The surface in question, on a PadR family DNA-binding transcriptional regulator from Demequina, posed a mixed chemical problem. Exposed tyrosines lay among small glycines and alanines, with arginines, lysines and histidines nearby. A binder had to cover nonpolar surface while making up for the water it displaced from polar groups. Nothing here was tested at the bench: the structures and all changes in binding came from computation.

Target sequence: MADLKEELSETMYCILLSLREERHGYGIIQHVADFTAGYVQIGAGTIYTSLKKLEHAGWIDRTRTEERRHYYVLTERGTRALAEQTRRIERLYAYGRGIA

Starting minibinder: SEEEEEEEELEEELENQELSQQDQQDMVDFILDMYEQKKERRRRQGQQQQGRKFSADNLRFLKRALNSAVRRGDSATLFRLLRIVDRL

Folding the sequences together gives this model.
Amino acid sequence: MADLKEELSETMYCILLSLREERHGYGIIQHVADFTAGYVQIGAGTIYTSLKKLEHAGWIDRTRTEERRHYYVLTERGTRALAEQTRRIERLYAYGRGIA
Amino acid sequence: SEEEEEEEELEEELENQELSQQDQQDMVDFILDMYEQKKERRRRQGQQQQGRKFSADNLRFLKRALNSAVRRGDSATLFRLLRIVDRL
């Protein structure tokens, strides 16, 4: 799939990382800010459009709705896309540390 | 035939209208959930002065504005309301 070979933006990568466990939209924003110590702060418009894009691409699924709260989690396809980007980051990190 | 083509056009219009309304309802749900989460977060942080931003009157106004935008099919207003709530 051509979409699986494309690089993920930092924001999109962080969203996918957060969705290794089931989360809702605002919960993703909070979780990403927390695990990046505030370095990555996702705007509400960005999270809304990103979730629609990821769902359309089949990388995340909407698992349940609790009143107005929609929850999402990675699909198998999304998990593979996340793993591929992690490998790319590992190569850049190794080079930056002088290990390569 | 013309009759079959007219039925197909009507079905396409209904599907397009339904999809647009569903996407707008999803956005309304997101905006209202974000509003409640921000309200709760401000309360936990002891920012009681911010309670005026989250008054019952403001929530009712937000719901009316969201509903009006959905009835008009006004996605631009929905995005504006999303940005307003995001800044709270």
């Amino acid at each position: 799939m051509a979409d699986l070979k494309e690089e993920l933006s930092e924001t999109m990568y962080c969203i996918l990382l957060s969705l290794r466990e089931e989360r809702h939209g605002y919960g993703i924003i909070q979780h990403v800010a927390d695990f990046t110590a505030g370095y990555v702060q996702i705007g509400a418009g960005t999270i809304y459009t990103s979730l629609k894009k990821l769902e359309h691409a089949g990388w995340i699924d909407r698992t349940r709705t609790e009143e107005r709260r929609h929850y999402y989690v990675l699909t198998e396809r999304g998990t593979r896309a996340l793993a591929e980007q992690t490998r790319r980051i590992e190569r850049l990190y190794a080079y930056g540390r002088g290990i390569a | 035939s013309e009759e079959e083509e007219e039925e197909e056009e009507l079905e396409e219009e209904l599907e397009n209208q339904e999809l647009s309304q569903q996407d707008q309802q999803d956005m309304v749900d997101f905006i209202l959930d974000m509003y409640e989460q921000k309200k709760e977060r401000r309360r936990r942080q002891g920012q009681q002065q911010q309670g005026r931003k989250f008054s019952a009157d403001n929530l009712r106004f937000l719901k009316r504005a969201l509903n009006s935008a959905v009835r008009r099919g006004d996605s631009a207003t929905l995005f504006r309301l999303l940005r307003i709530v995001d800044r709270l």

The starting design leaned mainly on its second helix. There, Phe30 sat against the target's Gly25, Ala44, Ile47 and Tyr48, while Asp23, Asp26 and Asp33 formed salt bridges with basic target residues. Each step mutated the template, meaning the best design so far, and was judged against it.

## Step 1: Asp33→Glu

In the Asp33→Glu variant, the predicted interaction with the target was preserved. The binder's aspartate had rested against target Arg69 and formed a salt bridge with it. Glutamate, one carbon longer, lost that bridge but still touched Arg69, and it packed against and hydrogen-bonded to target His24 and Tyr26, the latter through its backbone. The exchange seemed roughly even, and the template kept Asp33.

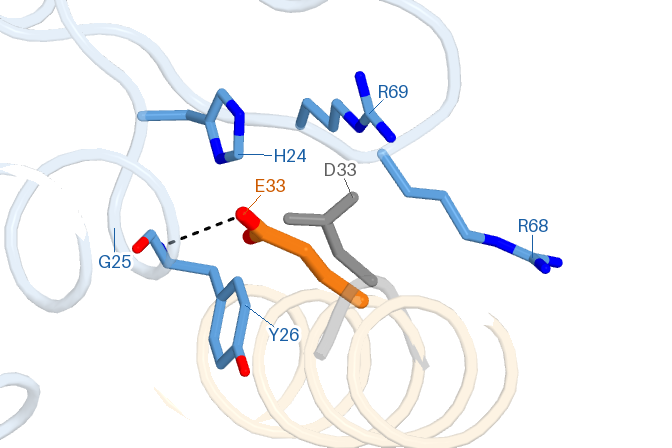
Binder Asp33→Glu near target His24, Tyr26 and Arg69, with the old side chain in gray, the new one in orange and target residues in blue. In every panel, a dashed line is a polar contact in that particular model; a bond that most other predictions lack is treated as absent in the text.

## Step 2: Asp33→Thr

Introduced into this binder, Asp33→Thr was a neutral change for predicted binding. Threonine had no charge to offer target Arg69, but stayed against it and hydrogen-bonded to the backbone of target Arg68. The salt bridge again looked replaceable, and the template was unchanged.

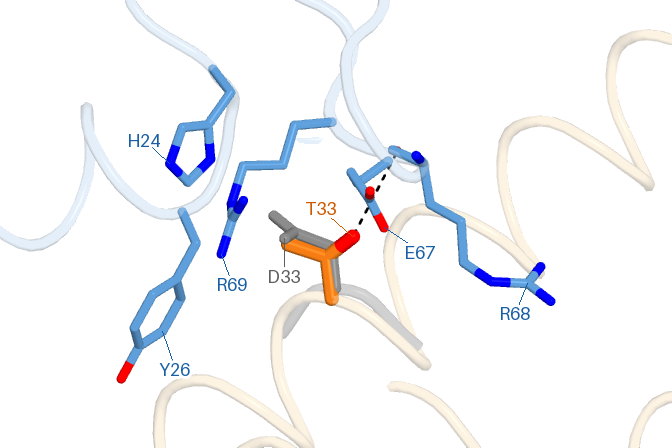
Binder Asp33→Thr near target Arg68 and Arg69.

## Step 3: Asp29→Tyr

For Asp29→Tyr, the predicted call was reduced binding. Asp29, in the second helix, had lain against target Arg68 and hydrogen-bonded to target His70. Tyrosine kept only the Arg68 contact, and the binder's Leu32 lost touch with that arginine. A compact acid probably suited this basic patch better than a bulky ring, so Asp29 stayed.

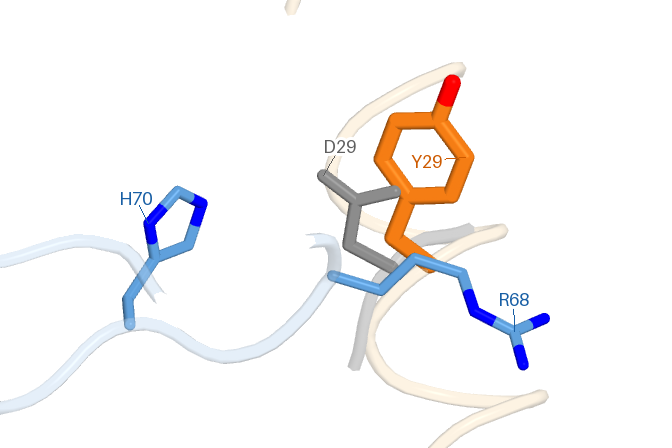
Binder Asp29→Tyr beside target Arg68 and His70.

## Step 4: Leu82→Arg

With Leu82→Arg introduced, the computed affinity for the target fell. Leucine, in the fourth helix, had covered target Ala44, whereas arginine lay against Gly45. The binder's Phe30, Asp33 and Met34 also lost their packing with target Gly25, Arg69 and Ala44, respectively, though its first helix gained contacts. A long, charged side chain was probably a poor partner for alanine's methyl group. The mutation was dropped.

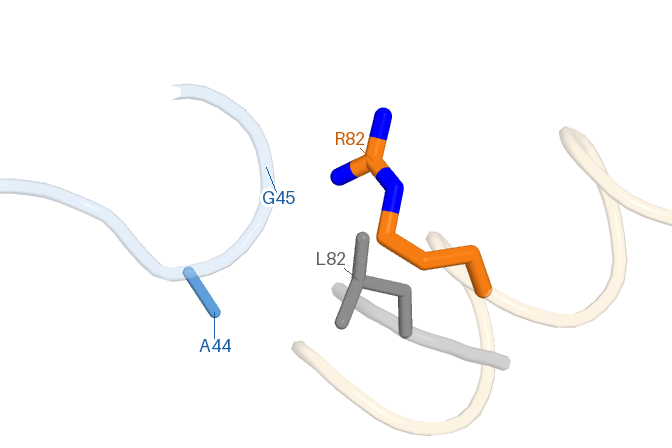
Binder Leu82→Arg beside target Ala44 and Gly45.

## Step 5: Gln37→Asn

The modelled interaction held up in the Gln37→Asn variant. Both amides, farther along the second helix, rested on target Tyr26, and the shorter asparagine added a hydrogen bond to target Arg69. That bond brought no clear benefit, perhaps because water could serve these groups equally well. The template kept Gln37.

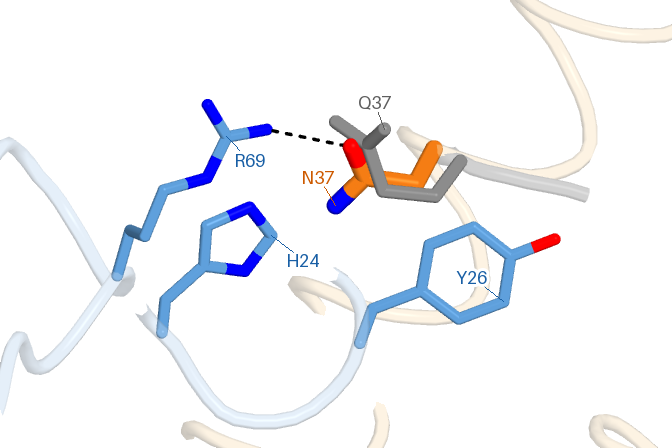
Binder Gln37→Asn near target His24, Tyr26 and Arg69.

## Step 6: Met27→Leu

Met27→Leu was an improvement for predicted binding. Old and new side chains both packed from the second helix against target Tyr48, so the contacts alone did not explain the gain. Leucine has fewer rotatable bonds and may have paid less to settle against the ring. This variant became the template.

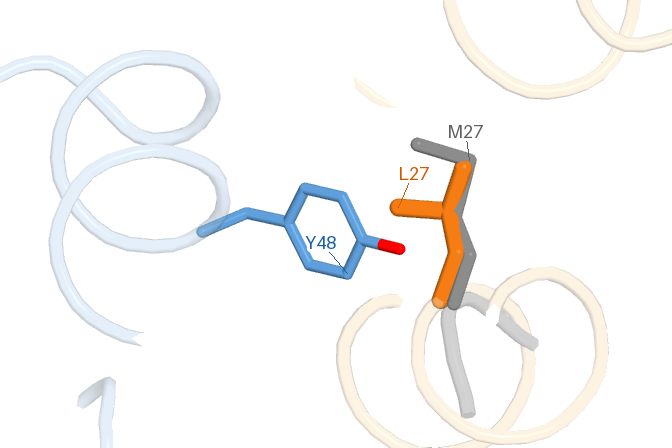
Binder Met27→Leu against target Tyr48.

## Step 7: Glu3→Phe

The prediction for Glu3→Phe was no real effect on binding. In the binder's first helix, Glu3 had hydrogen-bonded to target Thr11 and to the backbone of target Glu10 and Thr11, while sitting close to Glu10's negative charge. Phenylalanine made no lasting contact, and binder Leu10 came away from target Thr49. Relief from repulsion may have offset the losses. Glu3 was retained.

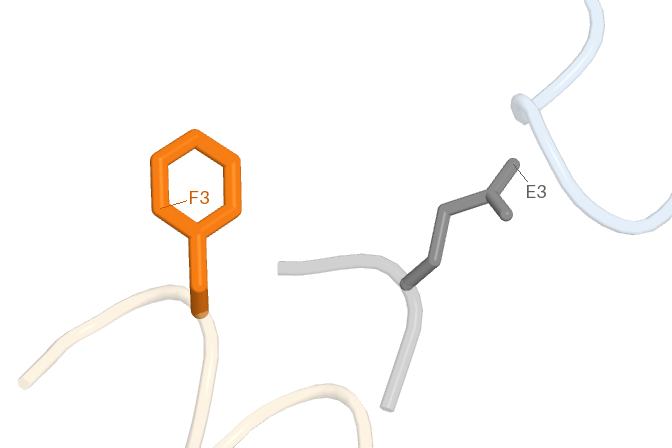
Binder Glu3→Phe, with the old binder overlaid on the new pose and no target residue near enough to draw.

## Step 8: Glu6→Ala/Met34→Val/Gln37→Met

With Glu6→Ala/Met34→Val/Gln37→Met in place, the predicted affinity rose. Position 6, in the first helix, had no stable target contact before or after. Val34 kept methionine's contact with target Tyr26 but no longer reached Ala44, while Met37 lay against both target His24 and Tyr26, where glutamine had met only the tyrosine. Binder Leu10 lost its contact with target Thr49.

A flexible, nonpolar side chain across these rings was a plausible advantage, but the mutations arrived together and none could be credited alone. All three entered the template.

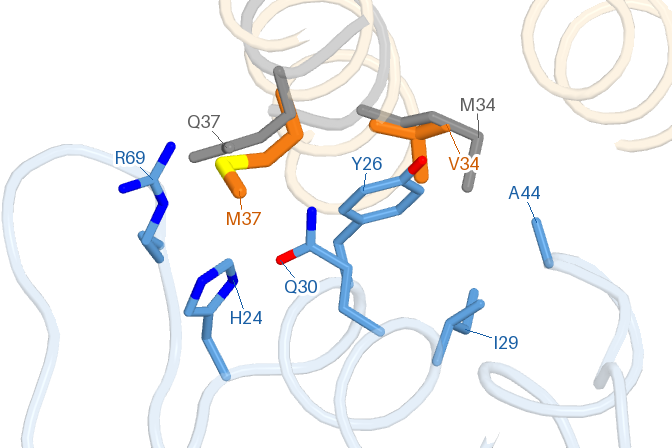
Binder Met34→Val/Gln37→Met near target His24, Tyr26 and Ala44.

## Step 9: Asp33→Glu

In the Asp33→Glu variant of this template, the computed interaction was strengthened. Aspartate had held a hydrogen bond to target His24 and a salt bridge to Arg69. Glutamate gave up the bridge, kept the His24 bond, packed against His24, Tyr26 and Arg69, and hydrogen-bonded to the backbone of target Gly25 and Tyr26.

Those residues begin a target helix, where unpaired backbone NH groups tend to welcome a carboxylate. The same mutation had been neutral in step 1, without the Gly25 bond, so its value apparently depended on the intervening mutations. Glu33 was carried forward.

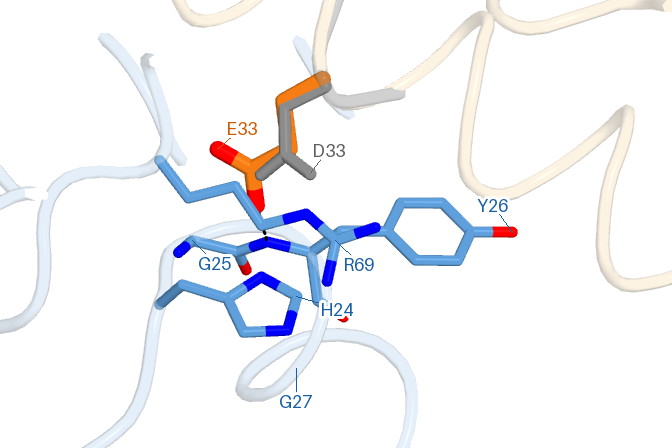
Binder Asp33→Glu near target His24, Gly25, Tyr26 and Arg69.

## Step 10: Gln47→His

Gln47→His was a neutral change for modelled binding. The position lay in a binder loop, and neither side chain engaged the target consistently. The template stayed as it was.

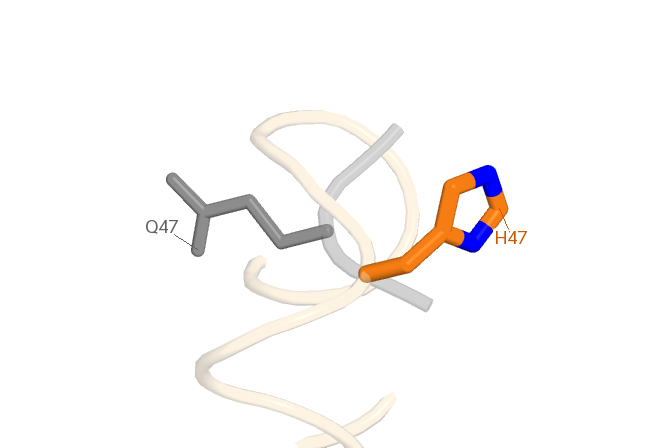
Binder Gln47→His, with no target residue near enough to draw.

## Step 11: Gln24→Tyr

For Gln24→Tyr, the predicted call was unchanged binding. Although it belonged to the main binding helix, position 24 found no regular partner on the target as either an amide or an aromatic ring. Gln24 remained.

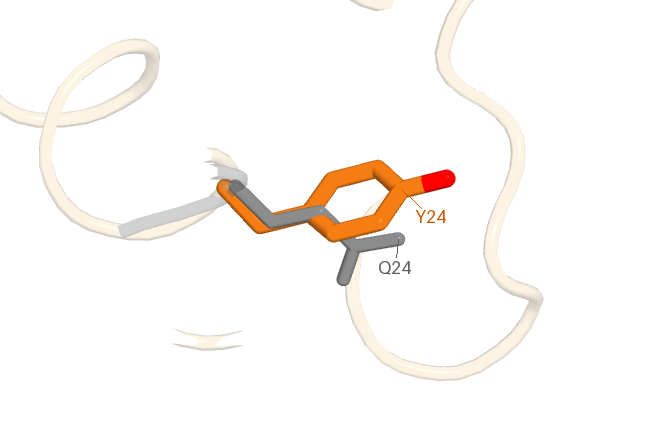
Binder Gln24→Tyr, with no target residue in drawing range.

## Step 12: Tyr35→Phe

With Tyr35→Phe introduced, the expected affinity held steady. This removed a hydroxyl from a second-helix ring that had no sustained contact with the target in either form. The template kept its tyrosine.

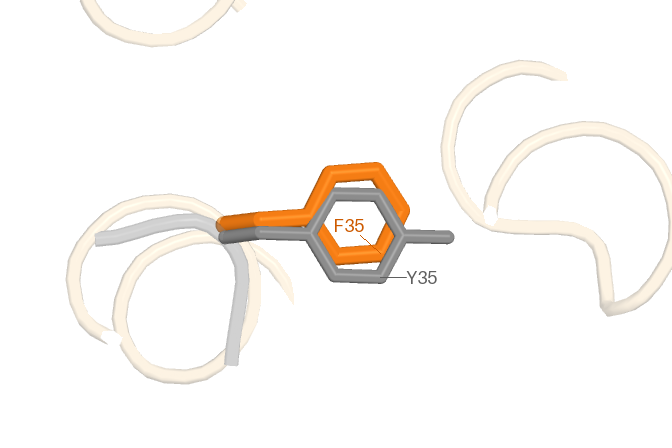
Binder Tyr35→Phe, with no target residue close enough to show.

## Step 13: Glu33→Asp/Val34→Leu/Met37→Gln

In the Glu33→Asp/Val34→Leu/Met37→Gln variant, the predicted interaction was weakened. Asp33 regained the salt bridge to target Arg69 but lost glutamate's contacts with His24, Gly25 and Tyr26. Leu34 still met target Tyr26, and Gln37 still met His24 and Tyr26. Elsewhere, binder Arg41 gained a hydrogen bond to Tyr26, but binder Asp29 lost a salt bridge to target Arg68, and binder Lys63 came near that arginine's like charge.

Losing Glu33's hydrogen bonds fitted the lesson of step 9, though the other mutations may have contributed. None was kept.

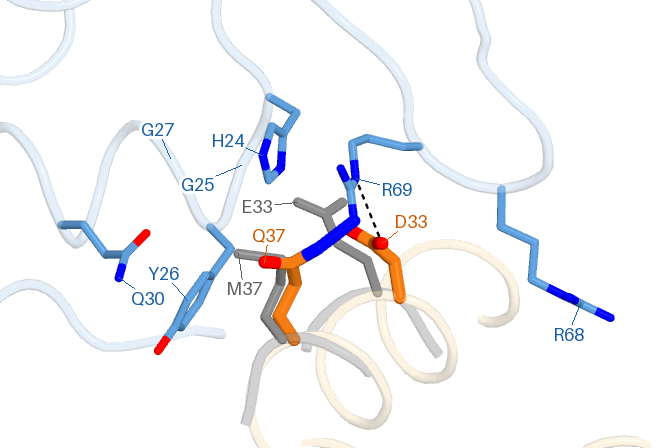
Binder Glu33→Asp/Met37→Gln near target His24, Gly25, Tyr26 and Arg69.

## Step 14: Arg60→Ala

Arg60→Ala was neutral for computed binding. Neither residue at this third-helix position held on to the target. A contact appeared between binder Glu11 and target Gly45 without a clear benefit, and the template kept Arg60.

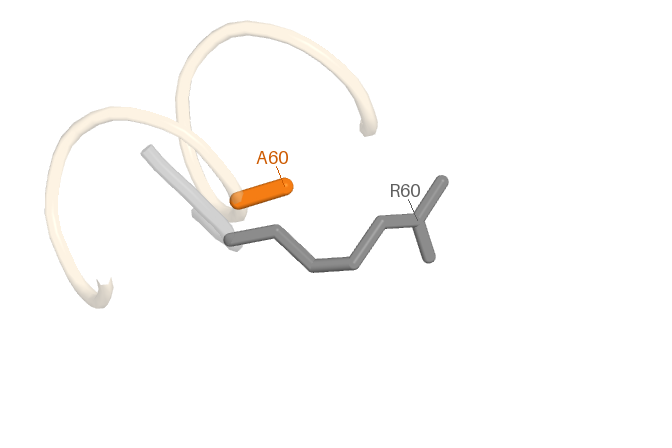
Binder Arg60→Ala, with no target residue near enough to draw.

## Step 15: Lys39→Leu

Lys39→Leu was predicted to do essentially nothing to binding. It swapped a charge for a nonpolar group in the second helix, but neither made steady contact with the target. Lys39 stayed.

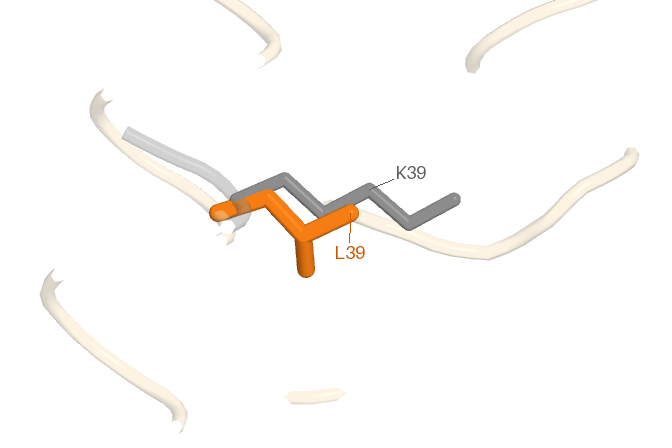
Binder Lys39→Leu, with no target residue in drawing range.

## Step 16: Glu7→Phe/Asp23→Glu/Leu82→Pro

With Glu7→Phe/Asp23→Glu/Leu82→Pro introduced, the predicted affinity fell sharply. Binder Glu7 had hydrogen-bonded to target Thr11, whereas phenylalanine lay against Gly45. Asp23 had made a backbone hydrogen bond with target Tyr48 and a salt bridge with Lys52, but glutamate only grazed Tyr48. Pro82 lost leucine's hold on target Ala44.

The binder shifted on the target. Its Glu2 and Glu3 found new contacts, but Asp26 lost its salt bridges to target Lys52 and Arg62, and Asp29 left Arg68. Proline may have distorted the fourth helix, though the damage could not be assigned to one mutation. All three were discarded.

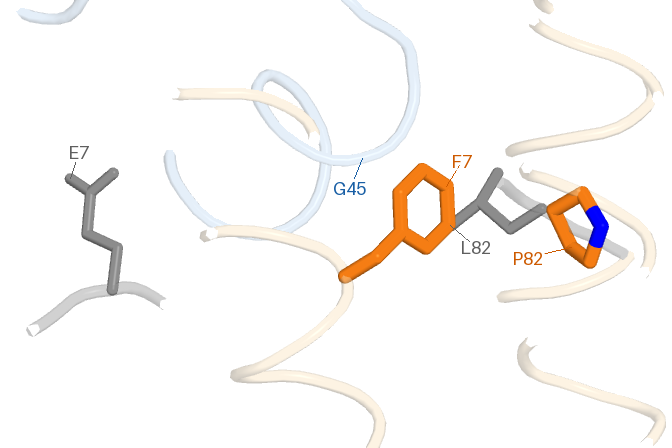
Binder Glu7→Phe/Leu82→Pro with target Gly45, the old binder overlaid on the new pose.

## Step 17: Leu27→Phe

The modelled interaction was weaker in the Leu27→Phe variant. Phenylalanine still packed against target Tyr48, and binder Phe79 gained a contact with target Thr49, so the contacts offered no obvious cause. Since leucine had also outdone methionine, its compact, branched shape may have fitted this spot best. Leu27 was retained.

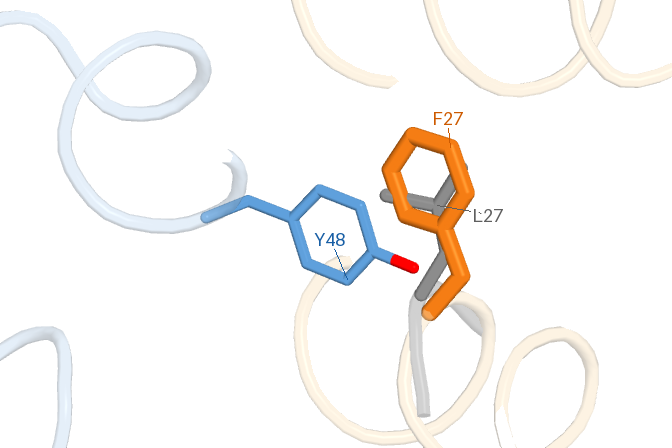
Binder Leu27→Phe against target Tyr48.

## What the target asked of a binder

The best design came from step 9 and carried Glu6→Ala/Met27→Leu/Asp33→Glu/Met34→Val/Gln37→Met. It was predicted to bind far better than the start, with a confidently modelled interface.

Final minibinder: SEEEEAEEELEEELENQELSQQDQQDLVDFILEVYEMKKERRRRQGQQQQGRKFSADNLRFLKRALNSAVRRGDSATLFRLLRIVDRL

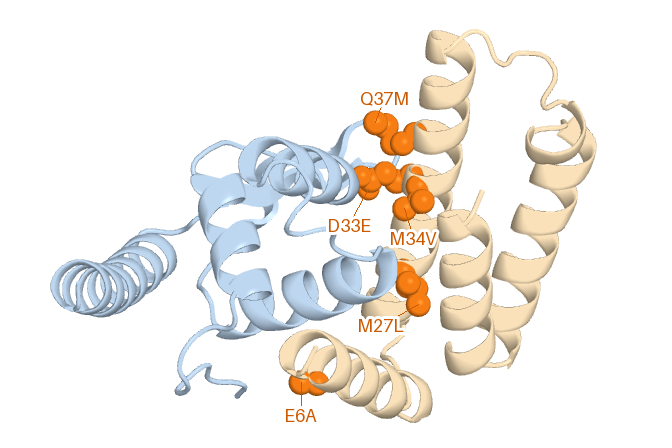
The final complex, with the target in pale blue, the binder in pale orange and side chains that differ from the start as orange spheres.

The predictions favored a nonpolar center around target Ala44 and Tyr48. Binder Phe30, never varied, touched both, while Leu82 covered the alanine and Leu27 and Phe79 met the tyrosine. At position 27, leucine was preferred to methionine or phenylalanine. Val34 and Met37 extended the packing to target Tyr26, although they were only favored as part of a group.

Around this center, the favored design placed acids. Binder Glu33 reached target His24 and the backbone of Gly25 and Tyr26, beating aspartate once the other mutations were present. Asp29 engaged target Arg68 and His70, Asp23 and Asp26 paired with target Lys52, and Asp26 also with Arg62. Binder Asp86 hydrogen-bonded to the backbone of target Ala44, and first-helix glutamates to target Thr11 and Thr46.

The predictions argued against tyrosine at binder position 29, arginine at 82 and, less directly, proline in the fourth helix. Mutations confined to positions away from the target made little difference, and an added hydrogen bond was no guarantee of a predicted gain.